# Nanobody mutations at the surface of a Bradyrhizobium cupin

The target was a cupin type-2 domain-containing protein from Bradyrhizobium, and the sequence used may be a single domain of it. The binder was a 112-residue nanobody (VHH).

Target sequence: MKTTFGLLLAVLLSLPANAQDSPFRKELKRADLTGTNLEVITSISEIKPGESSTLHIHHGEESFYVLEGGTIERPDGQQVPFPTATTGINVRDMPHGAFKVVGDATIKILTVHIVDKGKPLYDRSPSK

Starting nanobody: EVQLVESGGGLVQAGGSLRLSCVASGITSKLLYMAWYRQPPGNERDWVATIDGNVLYYADSVKGRFTVSRDNAKNTLYLQMNSLEPEDTATYYCWDKDSQIWGQGTLVTVSS

Predicted structure:
């Protein structure tokens, strides 16, 4: 019985991280893009100081808008502002999203993904 | 305003090399986050390589054969393509994250 409880706890703790998603993203809405094989996903991501977003791709475009900005550390170690109201589009299959939040502010990002149905939303970047 | 102009495409035999250039104009700046894509004839545009500051990423199909570099004094991004294969035939485009602008493309044809 103790071993069974320990195994259940270890299985829960040892389950692979969802490589197809982010621990920071909360999905708000999802719908098919009419007339296509694409889906539209609206989410908010919250990334606290000391937390890191990992490198990934999407199987389609991601439009983002920074709701609450902060400071990030880029993969090369540079710390740069990531201001509120920053916006852009991450293009299909482009590796992105590798940064650490530094300073005192939680970064909050609204995202809209327009991506291939039936594929993981987050996928591993090609190994480089 | 901002323009990206690719050049250096052409016809090359399999196993050969080409160097593509992407010259940025109207930028005040920083070719900090840029990518190469390619569009094979009759196909969709595929990601090839990205430069993010000093960090480089490559598609598996080109890793070890292609090298991205940047010359900020010339506002130019380069793609060195070695050991070219017929499957590398495509129009090659550069893209700049900050401006969200694409170049017009340069055609690479790999024969044999």
């Amino acid at each position: 019985m103790k071993t069974t409880f320990g195994l259940l706890l270890a299985v829960l703790l040892s389950l692979p991280a969802n490589a197809q998603d982010s621990p920071f993203r909360k999905e708000l809405k999802r719908a098919d893009l009419t007339g296509t094989n694409l889906e539209v996903i609206t989410s908010i991501s919250e990334i606290k100081p000391g937390e890191s977003s990992t490198l990934h791709i999407h199987h389609g475009e991601e439009s983002f808008y920074v709701l609450e900005g902060g400071t990030i550390e880029r993969p090369d170690g540079q710390q740069v502002p990531f201001p509120t109201a920053t916006t852009g589009i991450n293009v299909r299959d482009m590796p992105h999203g590798a940064f650490k939040v530094v300073g005192d502010a939680t970064i909050k990002i609204l995202t809209v993904h327009i991506v291939d149905k039936g594929k993981p939303l987050y996928d591993r970047s090609p190994s480089k | 305003e901002v323009q990206l102009v690719e050049s250096g495409g052409g016809l090359v035999q399999a196993g050969g090399s080409l160097r593509l250039s992407c010259v940025a104009s109207g930028i005040t700046s920083k070719l900090l986050y840029m990518a190469w894509y390619r569009q094979p004839p009759g196909n969709e545009r595929d990601w090839v390589a990205t430069i993010d500051g000093n960090v480089l990423y490559y598609a598996d199909s080109v890793k070890g054969r292609f090298t991205v570099s940047r010359d900020n004094a010339k506002n130019t991004l380069y793609l060195q393509m070695n050991s070219l294969e017929p499957e590398d035939t495509a129009t090659y485009y550069c893209w700049d994250k900050d401006s969200q602008i694409w170049g017009q493309g340069t055609l690479v044809t790999v024969s044999s």

The site centred on target residues G88 to G97, which run from a strand into a loop. It also included the target's L55, F64, R74 to D76, and P126 to K128. Residues are numbered sequentially along each chain, without an antibody scheme, and all mutations were in the binder. Every structure and outcome described here was predicted by computation rather than measured.

## 1. V55I

By the model's reckoning, the V55I variant was a stronger binder than the starting design. This CDR2 residue rested against target P75 both before and after the change, so the extra methyl group may simply have fitted the proline ring better. V55I was carried forward.

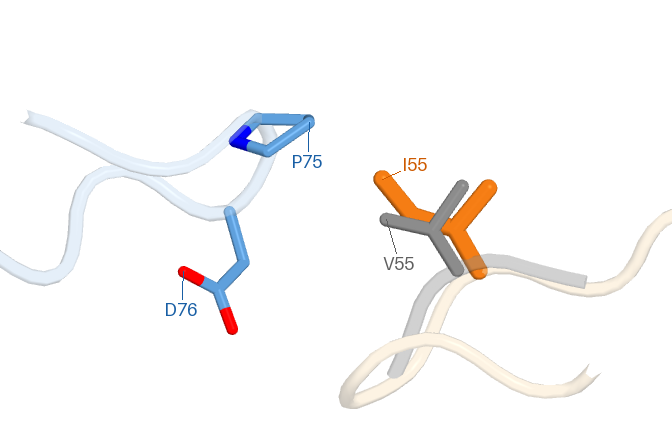
V55I beside target P75 and D76, with the old side chain in gray, the new one in orange and target residues in blue. The close-ups each come from a single predicted structure, whose polar contacts are dashed; the text follows the consensus of the predictions, so the two can differ.

## 2. L32I/T50I

The L32I/T50I variant was predicted to form a looser complex than the best design so far. Binder I50 in CDR2 made fuller contact with target P95, but I32 in CDR1 only grazed target R74, where leucine had packed. In the framework, W47 gained a hydrogen bond to the backbone of target D93 but left target M94, and Y37 lost its bond to the backbone of target R92. Neither mutation was kept.

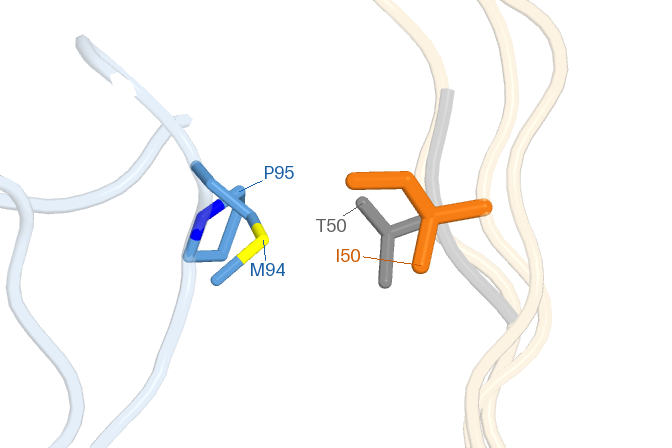
T50I with target M94 and P95.

## 3. Y33N/D52I/I55V

The bottom line on Y33N/D52I/I55V was much poorer predicted binding. Y33 in CDR1 had lain against target M94 and hydrogen-bonded to the backbone of target P95, whereas the shorter asparagine made no lasting contact. In CDR2, I52 traded a salt bridge with target R74 for packing against target P75, which V55 also touched. Losing both the ring and the charge pair probably mattered, and the set was dropped.

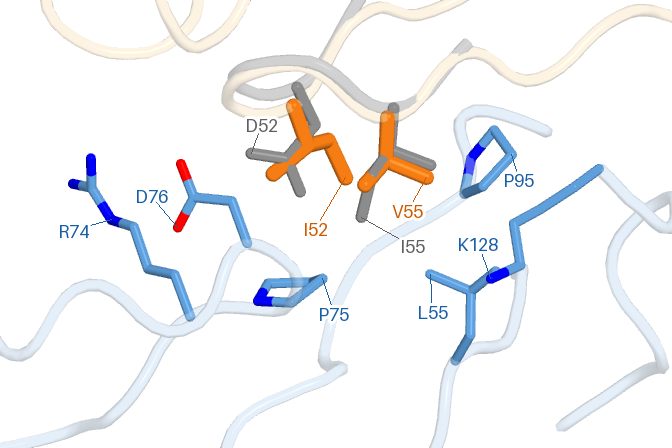
I55V and D52I with target residues including R74, P75 and K128.

## 4. Y33L/D52Q/L56Q

Set against the best design so far, Y33L/D52Q/L56Q was modelled as a far weaker binder and was discarded. It could not be placed reliably on the target. Leucine lacks the hydroxyl of binder Y33, and glutamine lacks the charge that paired binder D52 with target R74. Those losses seemed likelier causes than the change at binder L56, which had only brushed target K128.

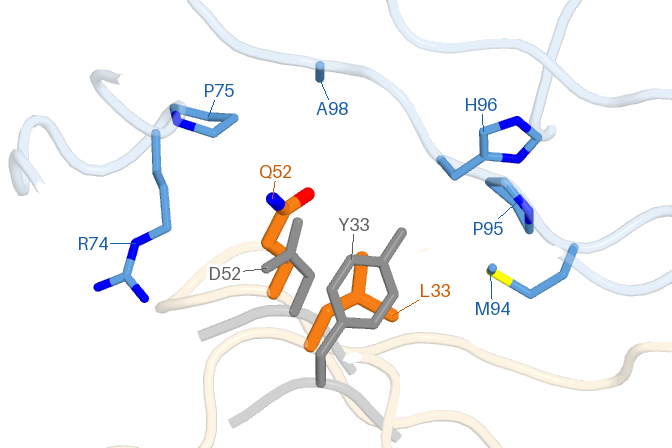
Y33L and D52Q with target residues including R74, M94 and P95.

## 5. I55L

The model rated the I55L variant about as good a binder as the best design so far. Leucine at binder position 55 met target P75 just as isoleucine had, suggesting that this contact accepted either branching pattern in a side chain of this size. The binder kept I55.

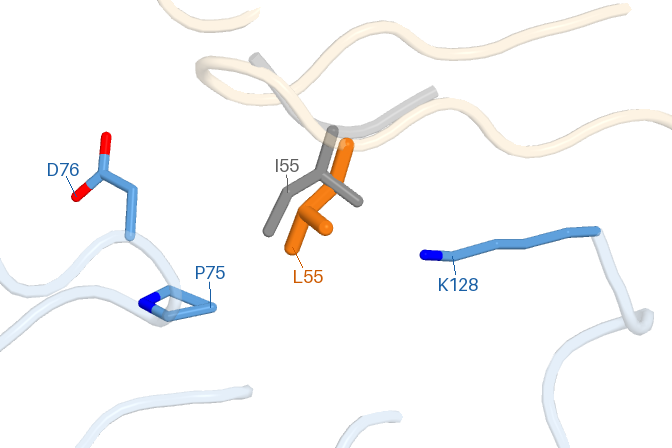
I55L with target P75, D76 and K128.

## 6. K97T/Q100Y

The complex with K97T/Q100Y was computed to be far less tight than that of the best design so far. In CDR3, K97 had hydrogen-bonded to target N90, while Q100 had lain along target G88 and I89 and bonded to the latter's backbone. Short threonine and bulky tyrosine may have suited this strand poorly, but no dependable binding geometry emerged to confirm that. The pair was dropped.

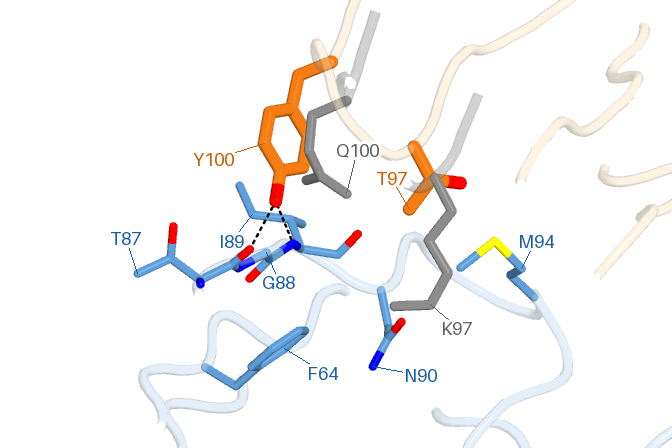
K97T and Q100Y with target residues including G88, I89 and N90.

## 7. S29F/D52L/Q100N

For S29F/D52L/Q100N, the verdict was much poorer predicted binding, and the nanobody's placement became uncertain. Binder S29 in CDR1 had made no steady contact. D52L removed the charge facing target R74, and Q100N shortened the amide that had reached the backbone of target I89. Any of the three could have contributed, and none was kept.

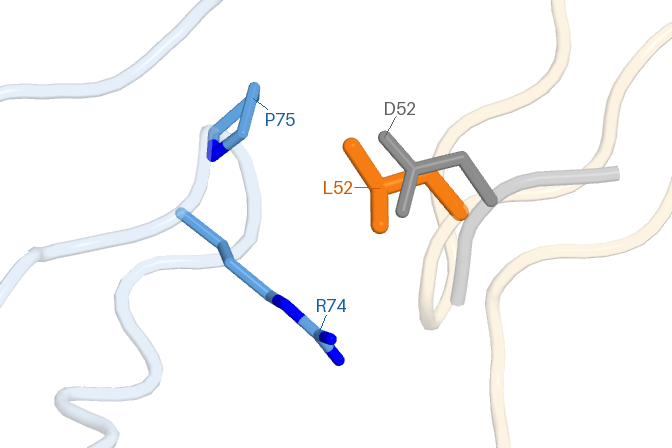
D52L with target R74 and P75.

## 8. K30D/L56P

Compared with the best design so far, K30D/L56P was predicted to be a stronger binder. The contacts did not readily explain why. Position 30 in CDR1 made no steady contact either way, and position 56 in CDR2 still only skimmed target K128. Elsewhere, binder K97 gained packing with target M94, and binder K63 lost its hydrogen bond to the backbone of target S127. Both mutations were carried forward alongside V55I.

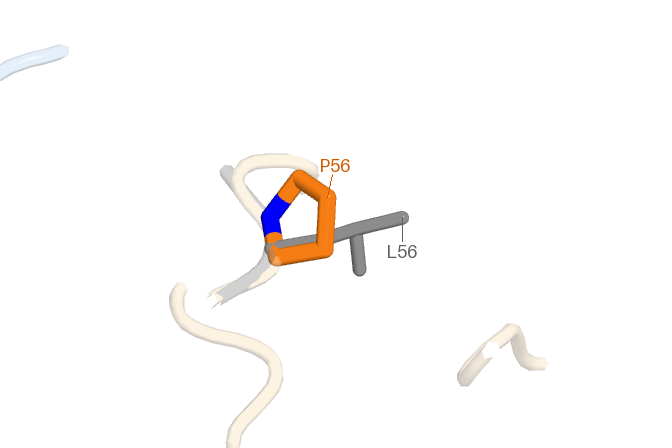
L56P, with no target residue near enough to be drawn.

## 9. L32Y/K97Q

By the model's reckoning, L32Y/K97Q was a weaker binder than the best design so far. Binder Y32 stayed against target R74, reached target Q78 and hydrogen-bonded to target D76. Binder Q97 exchanged packing with target M94 for a hydrogen bond to target N90. The new polar contacts perhaps failed to repay the lost packing, and the variant was set aside.

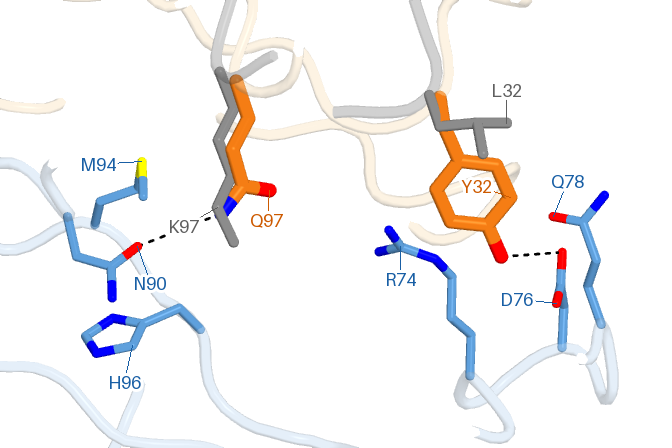
L32Y and K97Q with target residues including R74, D76, Q78 and N90.

## 10. L32Y/D52I

The L32Y/D52I variant was expected to bind about as tightly as the best design so far. Binder Y32 spread across target R74, P75 and D76 and hydrogen-bonded to the D76 backbone. The salt bridge to target R74 passed from binder position 52 to binder D30, while I52 made only glancing contacts and binder I55 left target P75. Gains and losses apparently cancelled, so the step 8 design remained in place.

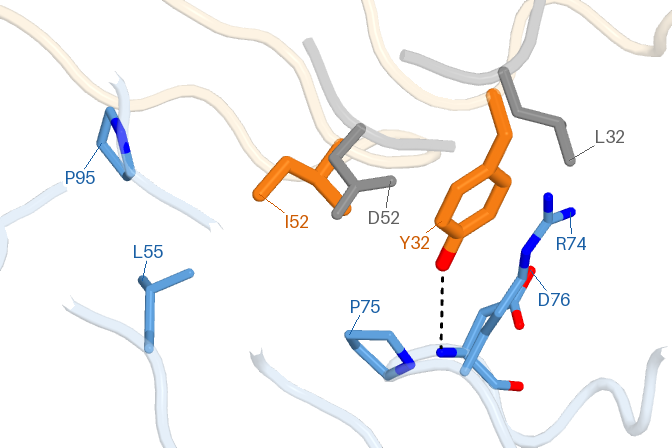
L32Y and D52I with target L55, R74, P75, D76 and P95.

## 11. K97Q

The bottom line on K97Q alone was poorer predicted binding. The binder's lysine had leaned on target M94, but glutamine made only marginal contact with target N90 and M94. Binder I55 also lost its packing against target P75. In this setting, glutamine seemed to give up a contact without securing a replacement, and it was not kept.

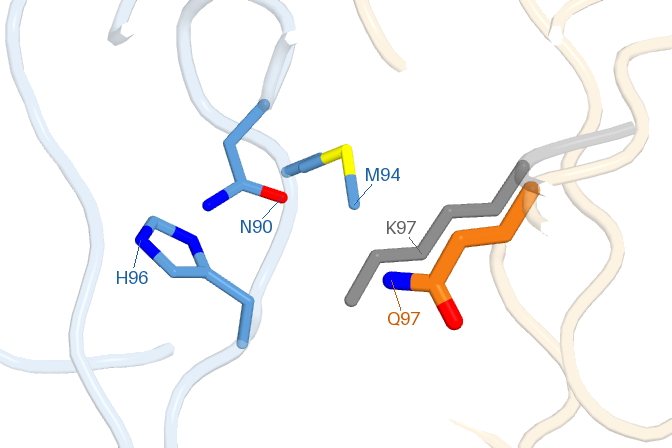
K97Q with target N90, M94 and H96.

## 12. D52I

Set against the best design so far, D52I alone was a weaker binder in the prediction and was not adopted. Binder I52 took over from I55 against target P75. Binder D30 picked up the salt bridge to target R74, but also came close to the negative charge of target D76. Comparison with step 10 suggested that tyrosine at binder position 32 had offset the cost of this exchange.

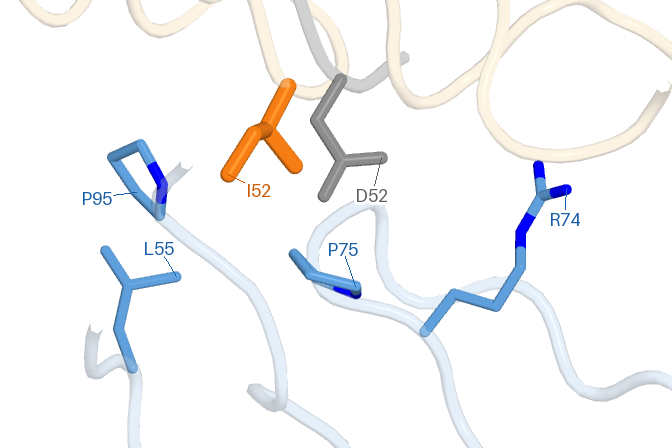
D52I with target L55, R74, P75 and P95.

## 13. T50M/G53R/P56G

The model judged T50M/G53R/P56G a far weaker binder than the best design so far. Within CDR2, M50 packed against target P95 and G56 had no stable contact. Binder R53 hydrogen-bonded to target Q78 but put a positive charge against target R74. Binder Y33 also switched to R74, abandoning target M94 and P95. Repulsion and that rearrangement were plausible causes, and the set was discarded.

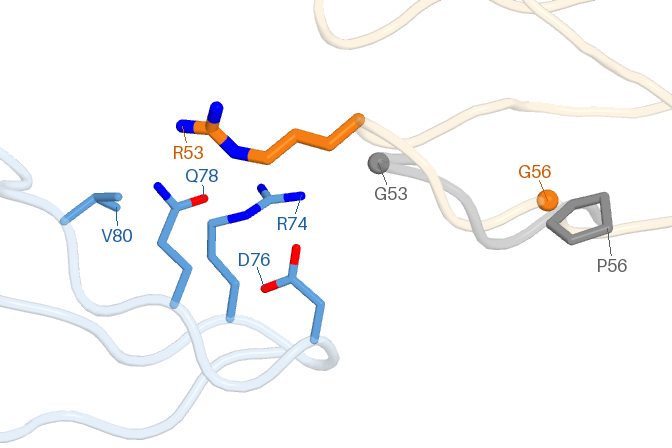
G53R and P56G with target R74, D76, Q78 and V80.

## 14. L32Y/D52I/K97Q

The complex with L32Y/D52I/K97Q was predicted to be tighter than that of the best design so far. As in step 10, binder Y32 covered target R74 to D76, and binder D30 paired with R74. Binder Q97 now hydrogen-bonded to target N90 and the backbone of target I89, while binder A35 and T50 closed against target M94.

D52I and K97Q had each scored worse alone, yet adding K97Q to the neutral L32Y/D52I pair brought a gain. The other changes may have seated the nanobody so that glutamine could reach the strand's backbone. All three were carried forward.

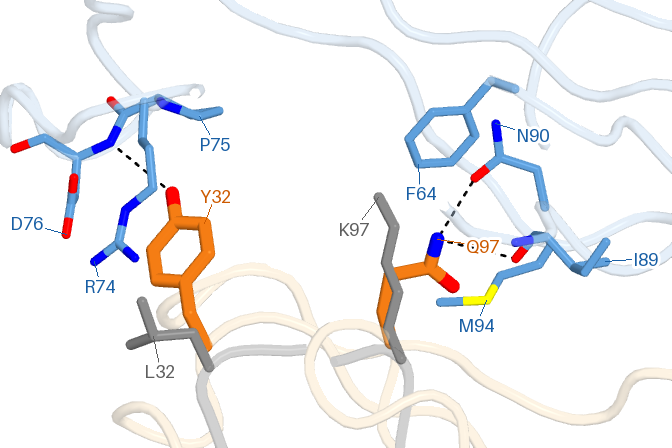
K97Q and L32Y with target residues including R74, D76, I89 and N90.

## 15. W95V

For W95V, the verdict was much poorer predicted binding. This CDR3 tryptophan had covered target V91 and M94, whereas valine scarcely reached M94. Binder A35, W47 and T50 all lost their packing with that methionine, although binder Y37 gained some. The large ring appeared to support the whole hydrophobic cluster, and W95 was retained.

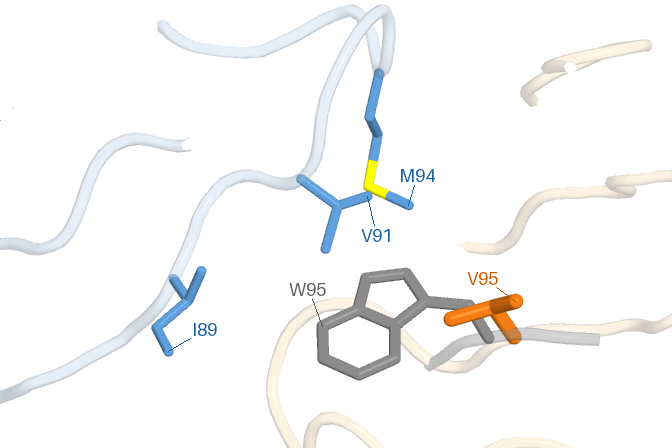
W95V with target I89, V91 and M94.

## 16. I52P

Next to the best design so far, I52P was computed to be a far weaker binder. The isoleucine had only lightly touched target L55, P75 and P95, and proline made no steady contact. Binder Y32 meanwhile lost its hold on target P75 and D76, including the backbone hydrogen bond. Proline's constrained backbone may have reshaped CDR2 and disturbed the neighbouring CDR1. The binder kept I52.

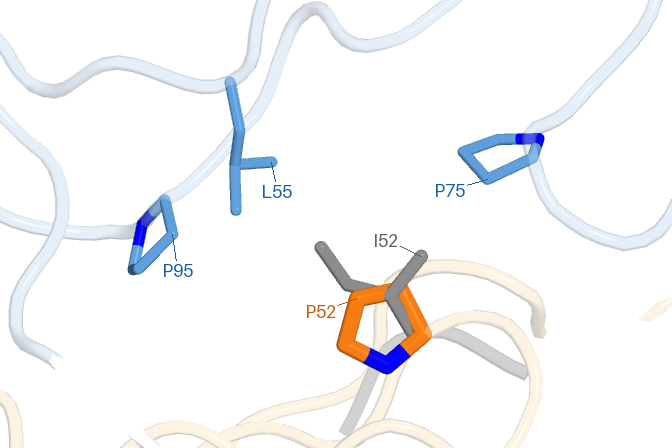
I52P with target L55, P75 and P95.

## 17. D30L/Y32L/Y33V

By the model's reckoning, D30L/Y32L/Y33V was a far weaker binder than the best design so far, with no trustworthy arrangement on the target. In CDR1, D30 and Y32 had engaged the target's R74 to D76 segment. Binder Y33 had by then settled against target M94 and H96, hydrogen-bonding to the backbone of target G97. The aliphatic replacements removed charge, rings and hydroxyls together, so the loss could not be assigned to one mutation. None was kept.

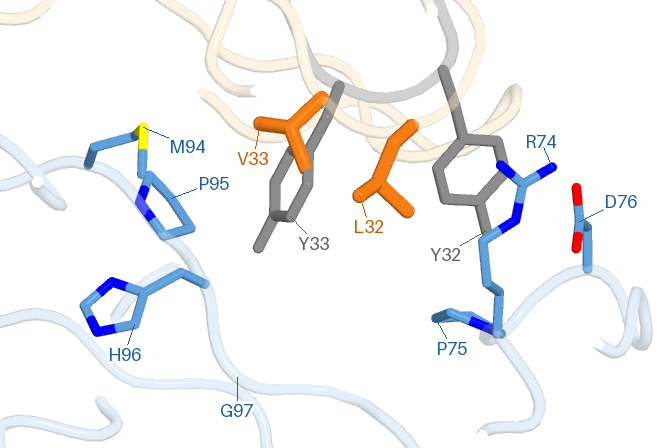
Y32L and Y33V with target residues including R74, D76, M94, H96 and G97.

## The final design

The best design overall came from step 14. It carried K30D/L32Y/D52I/V55I/L56P/K97Q, had a confidently modelled interface, and was predicted to bind far better than the starting nanobody.

Final sequence: EVQLVESGGGLVQAGGSLRLSCVASGITSDLYYMAWYRQPPGNERDWVATIIGNIPYYADSVKGRFTVSRDNAKNTLYLQMNSLEPEDTATYYCWDQDSQIWGQGTLVTVSS

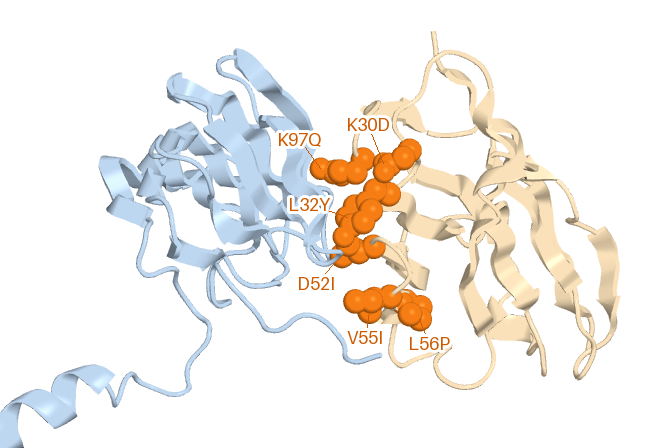
The whole final complex, with the target in pale blue, the binder in pale orange and side chains that differ from the start as orange spheres.

## What this target wants from a binder

The predictions favored large aromatic side chains around target V91, M94 and P95. Binder W95 had the most direct support, and every variant that replaced binder Y33 fared far worse, though always with other mutations present. Binder Y37, W47, Y57 and W102 lined the same patch but were never varied.

At the target's R74 to D76 segment, the favored arrangement was an acidic partner for R74, supplied first by binder D52 and finally by D30, with binder Y32 lying across the segment. Along the target's G88 to N90 strand, it was long polar side chains able to reach the backbone, namely binder Q97 and Q100. The binder's Y32, I52 and Q97 improved the design only as a set. At binder position 55, isoleucine or leucine suited target P75 early on, although that contact later disappeared.

The predictions argued against shrinking binder W95 or placing proline at position 52. Less directly, because the evidence came from combined mutations, they also disfavored a positive charge beside target R74, replacing binder Q100, and stripping the aromatic rings from CDR1.